Designing a nanobody against the ribosomal silencing factor RsfS

The target is RsfS from Planctomycetaceae: MRGKETVVLDLRAVTPLFDFFVISTGSNTRQTRAMAEEVNRVLKGQGSPRQAVEGLEPGSWIVQDYGDIVLHVFTPEDRDRYDLEHLWGDAPKIEWSKLILDGAVSA

The starting nanobody is: QVQLQESGGGLVQAGGSLRLSCTASGRTAIVFAMGWFRQAPGKEREFVATVNLLFGDTDYADSVKGRFTISRDNAKNTVYLQMNSLKPEDTAVYYCAALRLSYTSNLETGAYWGQGTQVTVSS

Here is the predicted structure of the unmutated complex.
């Protein structure tokens, strides 16, 4: 199912507390937990161990912290309820699907 | 730093197929997505395909939909571009790119590029 609706927010200029949010949606709590587990496997394989996790057992809003990114995986109902994209509306969205980073510092 | 190594380019007749590979190495920040761009002589670099390494979501340029397939092998830190039904218009240097996300001031968040591999499709 491709209805994950992944969004990447660049928070670096908006707050000192976070760098990037990766926000995505699973269709139910079983899928959100499976998505979180797969992300953890991938990032561990890249050398980025999980630093913290919240909400894994309930599964309606899972938060996994990797330092450079904080992963948020929601069920659709909780995605709409908490609406992080509007909460952080001043944060640039990274256009990941075409590998374009809005406002990126050049190499 | 992320280092990208492409392979699989070459000369092929129209209607043929090629499979490009790109392997990422380096011990730096998170690589979120990888993809392919191409540049024909005298033209601007254009997007071809991308895959999100975390969830496997893909996207394609309209000109290649149905003919090209991007895939990932996270265990090998590698993405592939399967190019079928090749046309002379697909002739270009194909560049692998990776989107890295990093918070450190000494590392840049952004797209990192390989050296490119030549694909030539003869008519």
């Amino acid at each position: 199912m491709r209805g994950k609706e992944t969004v990447v927010l660049d928070l670096r200029a908006v707050t000192p507390l976070f760098d990037f949010f990766v926000i995505s949606t699973g269709s139910n709590t079983r899928q959100t937990r499976a998505m979180a587990e797969e992300v953890n496997r991938v990032l561990k394989g890249q050398g980025s161990p999980r630093q913290a996790v919240e909400g894994l057992e309930p599964g309606s809003w899972i938060v996994q912290d990797y330092g450079d990114i904080v992963l948020h995986v929601f069920t659709p109902e909780d995605r709409d309820r908490y609406d992080l994209e509007h909460l952080w509306g001043d944060a640039p969205k990274i256009e990941w699907s075409k590998l374009i980073l809005d406002g990126a510092v050049s190499a | 730093q992320v280092q990208l190594q492409e392979s699989g380019g070459g000369l092929v007749q129209a209607g043929g197929s090629l499979r490009l590979s790109c392997t990422a190495s380096g011990r730096t920040a998170i690589v979120f997505a990888m993809g392919w761009f191409r540049q024909a002589p005298g033209k601007e670099r254009e997007f071809v395909a991308t895959v999100n390494l975390l969830f496997g979501d893909t996207d394609y340029a309209d000109s290649v939909k149905g003919r090209f397939t991007i895939s990932r092998d996270n265990a090998k830190n590698t993405v592939y571009l399967q190019m079928n039904s090749l046309k002379p218009e697909d002739t270009a240097v194909y560049y692998c790119a990776a989107l890295r996300l990093s918070y450190t001031s000494n590392l840049e968040t952004g797209a990192y590029w390989g050296q490119g591999t030549q694909v030539t499709v003869s008519s």

The site is a largely hydrophobic patch on the target, made of strand residues Val8, Phe20, Val22 and Ile69 and helix residues Val39, Leu43, Trp96 and Leu99, with polar residues around its rim. All three binding loops, CDR1 to CDR3, reach it, as does part of the framework. Structures and outcomes here are computed, not measured, so each statement about binding is a prediction from a modeled interface.

Each round is compared with the parent sequence, the best design so far. Numbering runs sequentially along each chain rather than by an antibody scheme. Residues belong to the nanobody unless marked as the target's.

Q: Round 1 changes Ala33 to Ser in CDR1 and Leu101 to Thr in CDR3. What happens?

A: The pair is predicted to be severely damaging, and no reliable complex emerges. Ala33 only grazes target Trp96 and Leu99, while Leu101 rests on target Phe20 and Ile69. Both replacements put a hydroxyl near greasy surface, which may be costly, but their effects cannot be separated.

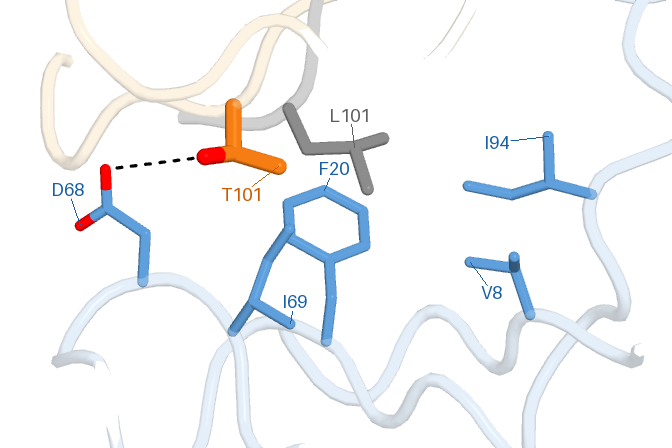
Leu101 to Thr near target Phe20 and Ile69, with the old side chain gray, the new one orange and target residues blue. These views use one predicted model apiece and draw its polar contacts as dashes; a bond that most other predictions lack is treated as absent in the text.

Q: How do Thr50 to Phe in CDR2 and Ser102 to Trp in CDR3 fare in round 2?

A: They are predicted to be very damaging, leaving the binding position uncertain. Thr50 lies against target Ser97, and Ser102 skims target Arg12, Phe20 and Asp68. There may be too little room for an aromatic ring at one or both positions.

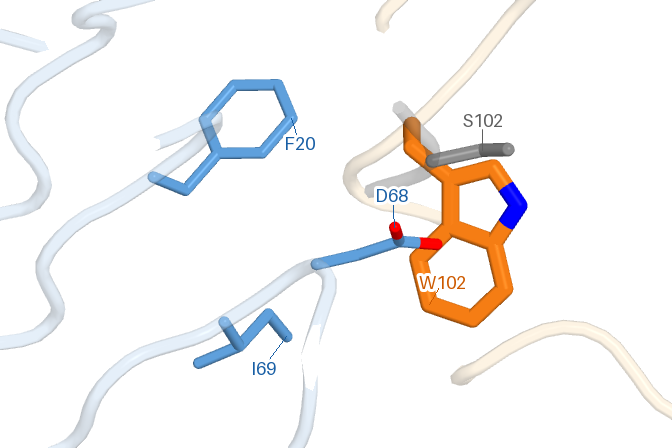
Ser102 to Trp beside target Phe20, Asp68 and Ile69.

Q: Round 3 tries Asp59 to Glu in CDR2 and Thr109 to Val in CDR3. What is the effect?

A: The combination is predicted to be damaging. Glu59 keeps its charge and its contact with target Ser97, but loses the salt bridge to target Lys98. Val109 stays on target Phe20 and trades target Leu101 for Leu99. Tyr103 also loses a backbone hydrogen bond to target Asp68. The lost polar links may outweigh some new packing nearby.

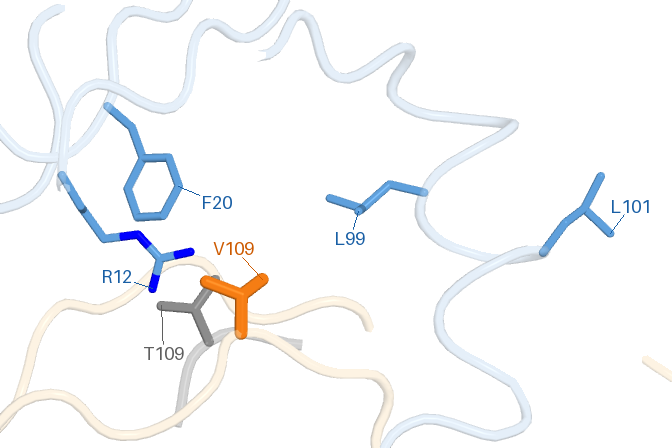
Thr109 to Val among target Phe20, Leu99 and Leu101.

Q: What about Val31 to Ile in CDR1 with Thr109 to Gly in round 4?

A: This pair is predicted to be advantageous, and both replacements enter the parent sequence. Ile31 preserves the backbone hydrogen bond to target Gln46. Gly109 gives up threonine's packing against target Phe20 and Leu101, while Tyr103 gains contact with target Arg12. Glycine may let CDR3 settle differently, though neither replacement is tested alone.

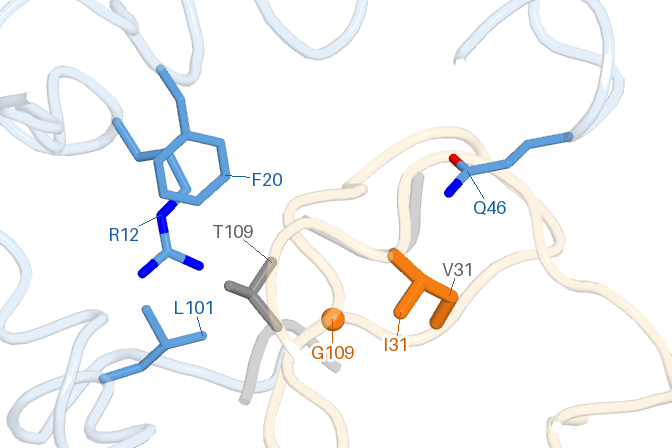
Thr109 to Gly and Val31 to Ile, with target Phe20, Gln46 and Leu101.

Q: Round 5 changes Leu99 to Val and Asn106 to Gly, both in CDR3. How does it go?

A: The prediction is that they are damaging. Leu99 touches target Trp96, Leu99 and Leu101, whereas the shorter valine meets target Leu99 and Ile100. Phe32, Phe37 and Thr50 gain contacts, and position 106 has no lasting contact either way. The contacts do not clearly explain the decline.

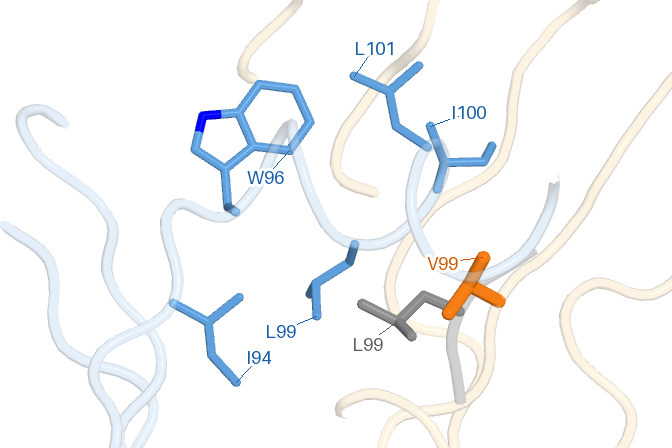
Leu99 to Val near target Trp96, Leu99, Ile100 and Leu101.

Q: What if round 6 pairs Leu99 to Val with Leu107 to Ser, also in CDR3?

A: This too is predicted to be damaging. Val99 shifts as before, and Thr50 leaves target Ser97. Neither residue at 107 steadily touches the target. Valine is common to both rounds, but each partner could disturb the loop itself, so the cause stays open.

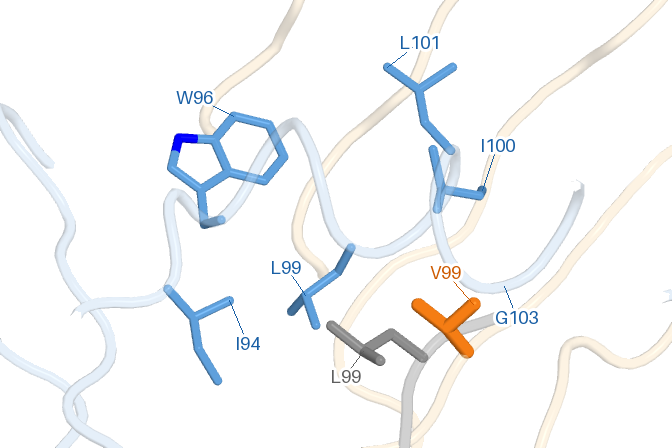
Leu99 to Val with target Trp96, Leu99 and Ile100.

Q: Round 7 makes Thr28 to Ile and Ile30 to Leu in CDR1. What follows?

A: Both together are predicted to be tolerated, with no real change, so the parent sequence stays. Ile28 leans more fully on target Gln46. Leu30 keeps the backbone hydrogen bond to that residue and the contact with target Ile69, trading target Ser48 for Asp68. This rim seems accommodating of similar-sized side chains.

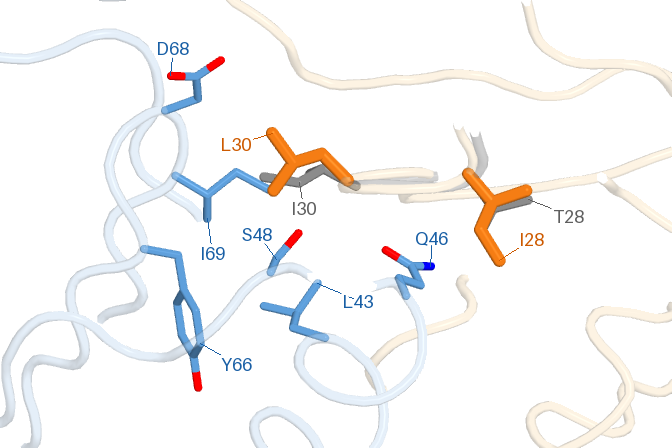
Ile30 to Leu and Thr28 to Ile near target Gln46, Ser48 and Ile69.

Q: What comes of Asp57 to Asn in CDR2 and Leu99 to Phe in round 8?

A: They are predicted to be highly damaging, with no dependable docked structure. Asp57 hydrogen-bonds to target Thr6 and touches target Trp96, while Leu99 is nestled among target Trp96, Leu99 and Leu101. Crowding by the ring or loss of the charge could be responsible.

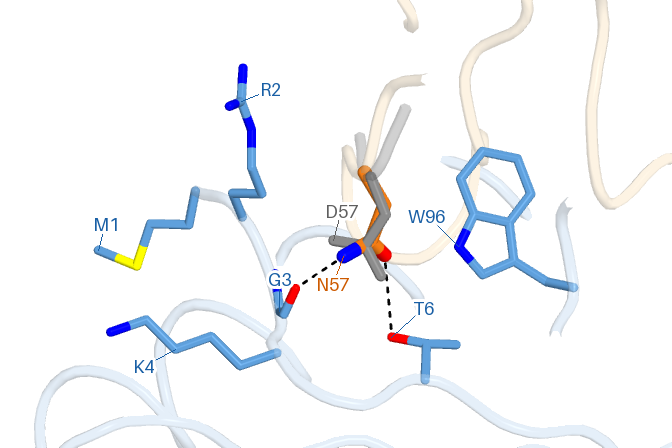
Asp57 to Asn near target Lys4, Thr6 and Trp96.

Q: Round 9 brings Ile30 to Asn and, in CDR2, Leu54 to Phe. What is the result?

A: The pair is predicted to be advantageous and is carried forward. Asn30 keeps its links to target Gln46 and Ile69 and adds a hydrogen bond to target Ser48. Phe54 retains target Val39, Val42 and Leu43 and also reaches target Val22 and Ile69, apparently filling the hydrophobic hollow more completely. Framework Arg72 gains a salt bridge to target Glu38. Either replacement could account for the gain.

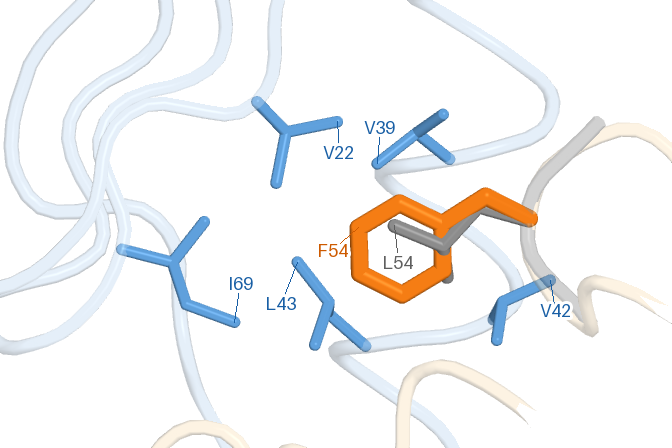
Leu54 to Phe among target Val22, Val39, Val42, Leu43 and Ile69.

Q: How does round 10, Phe32 to Asp in CDR1 with Phe55 to Trp in CDR2, turn out?

A: It is predicted to be severely damaging, and the model cannot place the nanobody with confidence. Phe32 covers target Thr6, Val8, Val22 and Trp96, where burying a charge is probably expensive. Phe55 fits against target Thr6, Ser24, Met35 and Val39, where tryptophan may be too large.

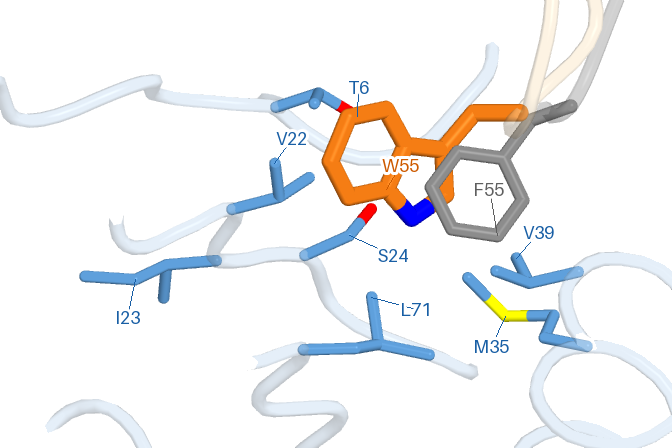
Phe55 to Trp, laid onto the parent's pose, near target Thr6, Ser24, Met35 and Val39.

Q: Round 11 changes Ser102 to Gly and Tyr103 to Arg in CDR3. What is the outcome?

A: The replacements are predicted to be tolerated, about level with the parent sequence, and are not kept. Arg103 forms a salt bridge with target Asp19, but both positions lose their hydrogen bonds to target Asp68. Gain and loss may cancel.

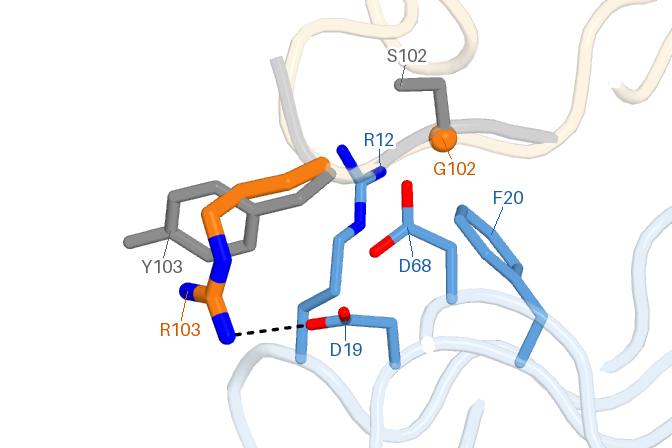
Tyr103 to Arg and Ser102 to Gly beside target Arg12, Asp19 and Asp68.

Q: What do Asn52 to Leu and Phe54 to Leu, both in CDR2, do in round 12?

A: Their effect is predicted to be strongly damaging. Leu52 stays on target Trp96 and adds target Thr6, but Leu54 loses target Val22, Leu43 and Ile69. Phe37, Phe47 and Thr50 also lose contacts along the target's 97 to 99 stretch. Earlier parents docked with Leu54, so the leucine at 52 may share the blame.

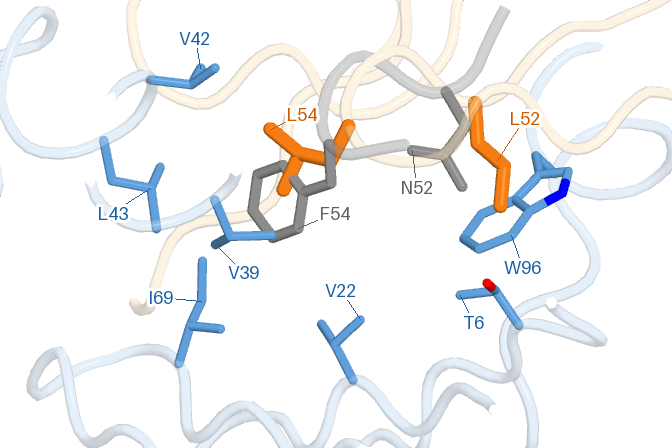
Phe54 to Leu and Asn52 to Leu with target Val22, Leu43, Ile69 and Trp96.

Q: Round 13 tries Thr28 to Pro and, in CDR2, Leu53 to Arg. What happens?

A: They are predicted to be very damaging, giving no trustworthy complex. Thr28 only brushes target Gln46, and Leu53 target Val42 and Gln46, so these contacts explain little. Proline or a new charge might distort the loops.

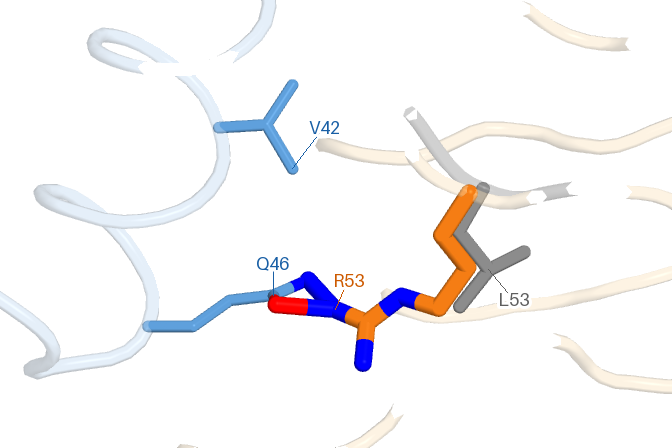
Leu53 to Arg near target Val42 and Gln46.

Q: And Phe32 to Arg with Leu101 to Val in round 14?

A: Severely damaging is the prediction, again without a settled binding position. Arginine brings charge to Phe32's hydrophobic seat, and valine shortens a side chain that spans target Val8, Phe20 and Ile69. With rounds 1 and 10, this suggests both positions need large nonpolar residues, although neither is changed alone.

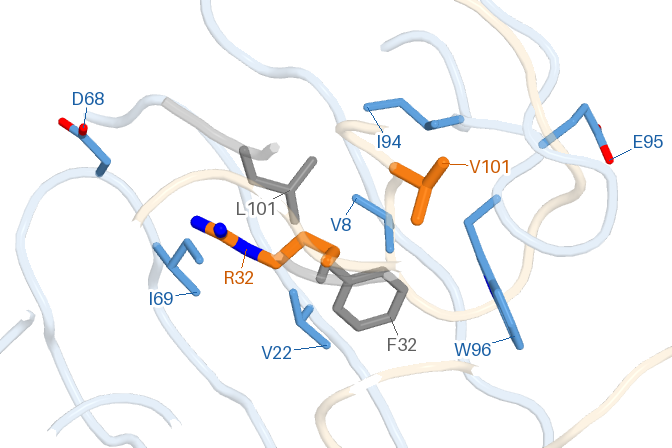
Phe32 to Arg and Leu101 to Val, laid onto the parent's pose, near target Val8, Val22, Ile69 and Trp96.

Q: Round 15 combines Asp57 to Asn with Tyr103 to His. How does it fare?

A: The pair is predicted to be tolerated, with no net change, and the parent sequence stands. His103 keeps backbone hydrogen bonds to target Arg12 and Asp68 and adds a hydrogen bond to target Asp19. Position 57 only skims the target before and after. That points toward Phe99 as the trouble in round 8, though Asp57 was more engaged there.

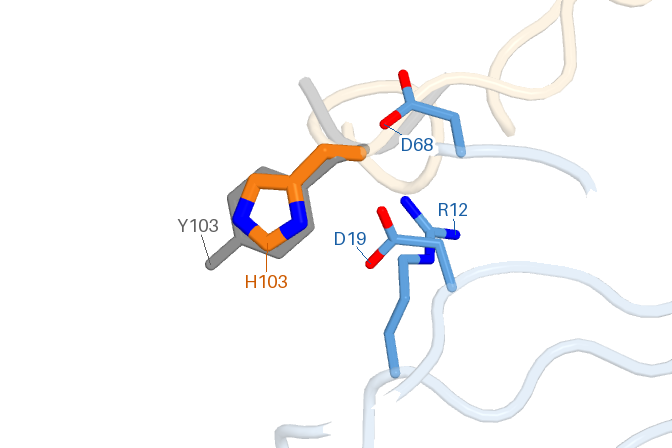
Tyr103 to His beside target Arg12, Asp19 and Asp68.

Q: What results from Asn52 to Trp and Phe55 to Met in round 16?

A: The design is no longer placed reliably, and the change is predicted to be highly damaging. Tryptophan may not fit where Asn52 meets target Trp96, and flexible methionine may poorly replace the flat ring against target Met35 and Val39.

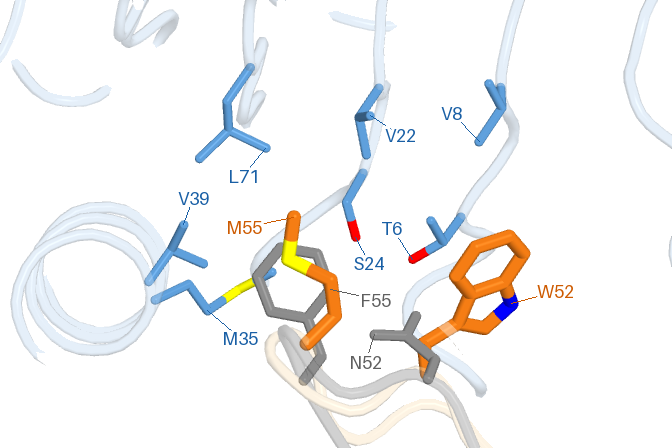
Phe55 to Met and Asn52 to Trp near target Thr6, Ser24, Met35 and Val39.

Q: Round 17 joins Leu99 to Val with Tyr103 to Arg. What is the effect?

A: Together they are predicted to be strongly advantageous, and both are kept. Arg103 makes the salt bridge to target Asp19 while retaining backbone hydrogen bonds to target Arg12 and Asp68, now with Ser102 in place. Val99 moves from target Trp96 and Leu101 to target Leu99 and Ile100. Phe32 gains target Leu99, and Phe37 shifts to target Ile100 and Leu101. Neither replacement brought a gain in its earlier pairings, so the benefit seems to depend on the surrounding sequence.

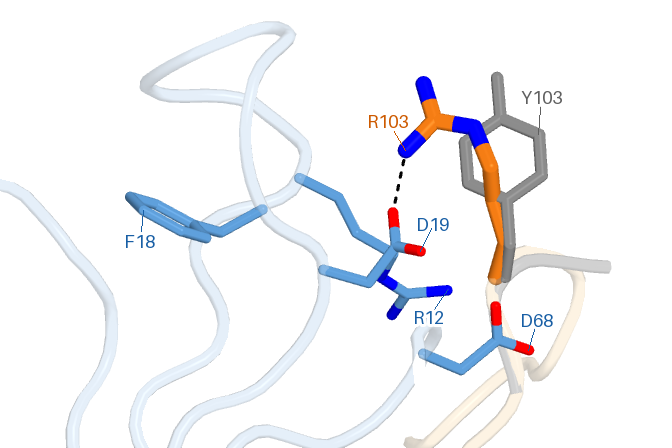
Tyr103 to Arg with target Arg12, Phe18, Asp19 and Asp68.

The best design overall carries Ile30 to Asn, Val31 to Ile, Leu54 to Phe, Leu99 to Val, Tyr103 to Arg and Thr109 to Gly. It has a confidently modeled interface and is predicted to bind far better than the start: QVQLQESGGGLVQAGGSLRLSCTASGRTANIFAMGWFRQAPGKEREFVATVNLFFGDTDYADSVKGRFTISRDNAKNTVYLQMNSLKPEDTAVYYCAAVRLSRTSNLEGGAYWGQGTQVTVSS

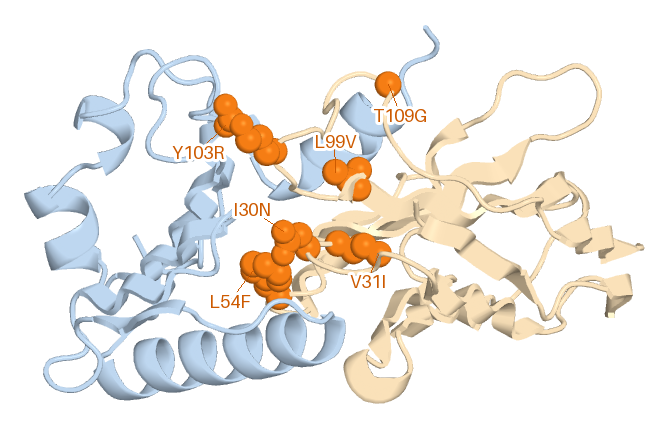
The final complex, with the target pale blue, the nanobody pale orange and side chains that differ from the start as orange spheres.

The predictions favor a hydrophobic center: Phe32 over target Val8, Val22 and Trp96, Phe54 between the target's strands and the helix bearing Val39 and Leu43, Phe55 against target Met35, and Leu101 on target Phe20 and Ile69. Val99 and framework Phe37 and Phe47 hold the target's 99 to 101 stretch. At the rim, they favor polar partners, with Asn30 for target Gln46 and Ser48, and Arg103 for target Asp19 when accompanied by Val99 and Ser102. Gly109 lies in a run of CDR3 that hydrogen-bonds to the backbone of target Asp102 and Gly103.

Since every replacement is tested in a pair, the cautions are inferences. The predictions disfavor charge at 32, shorter side chains at 101, tryptophan or methionine at 55, added bulk at 50, 52, 99 or 102, and proline at 28 combined with arginine at 53.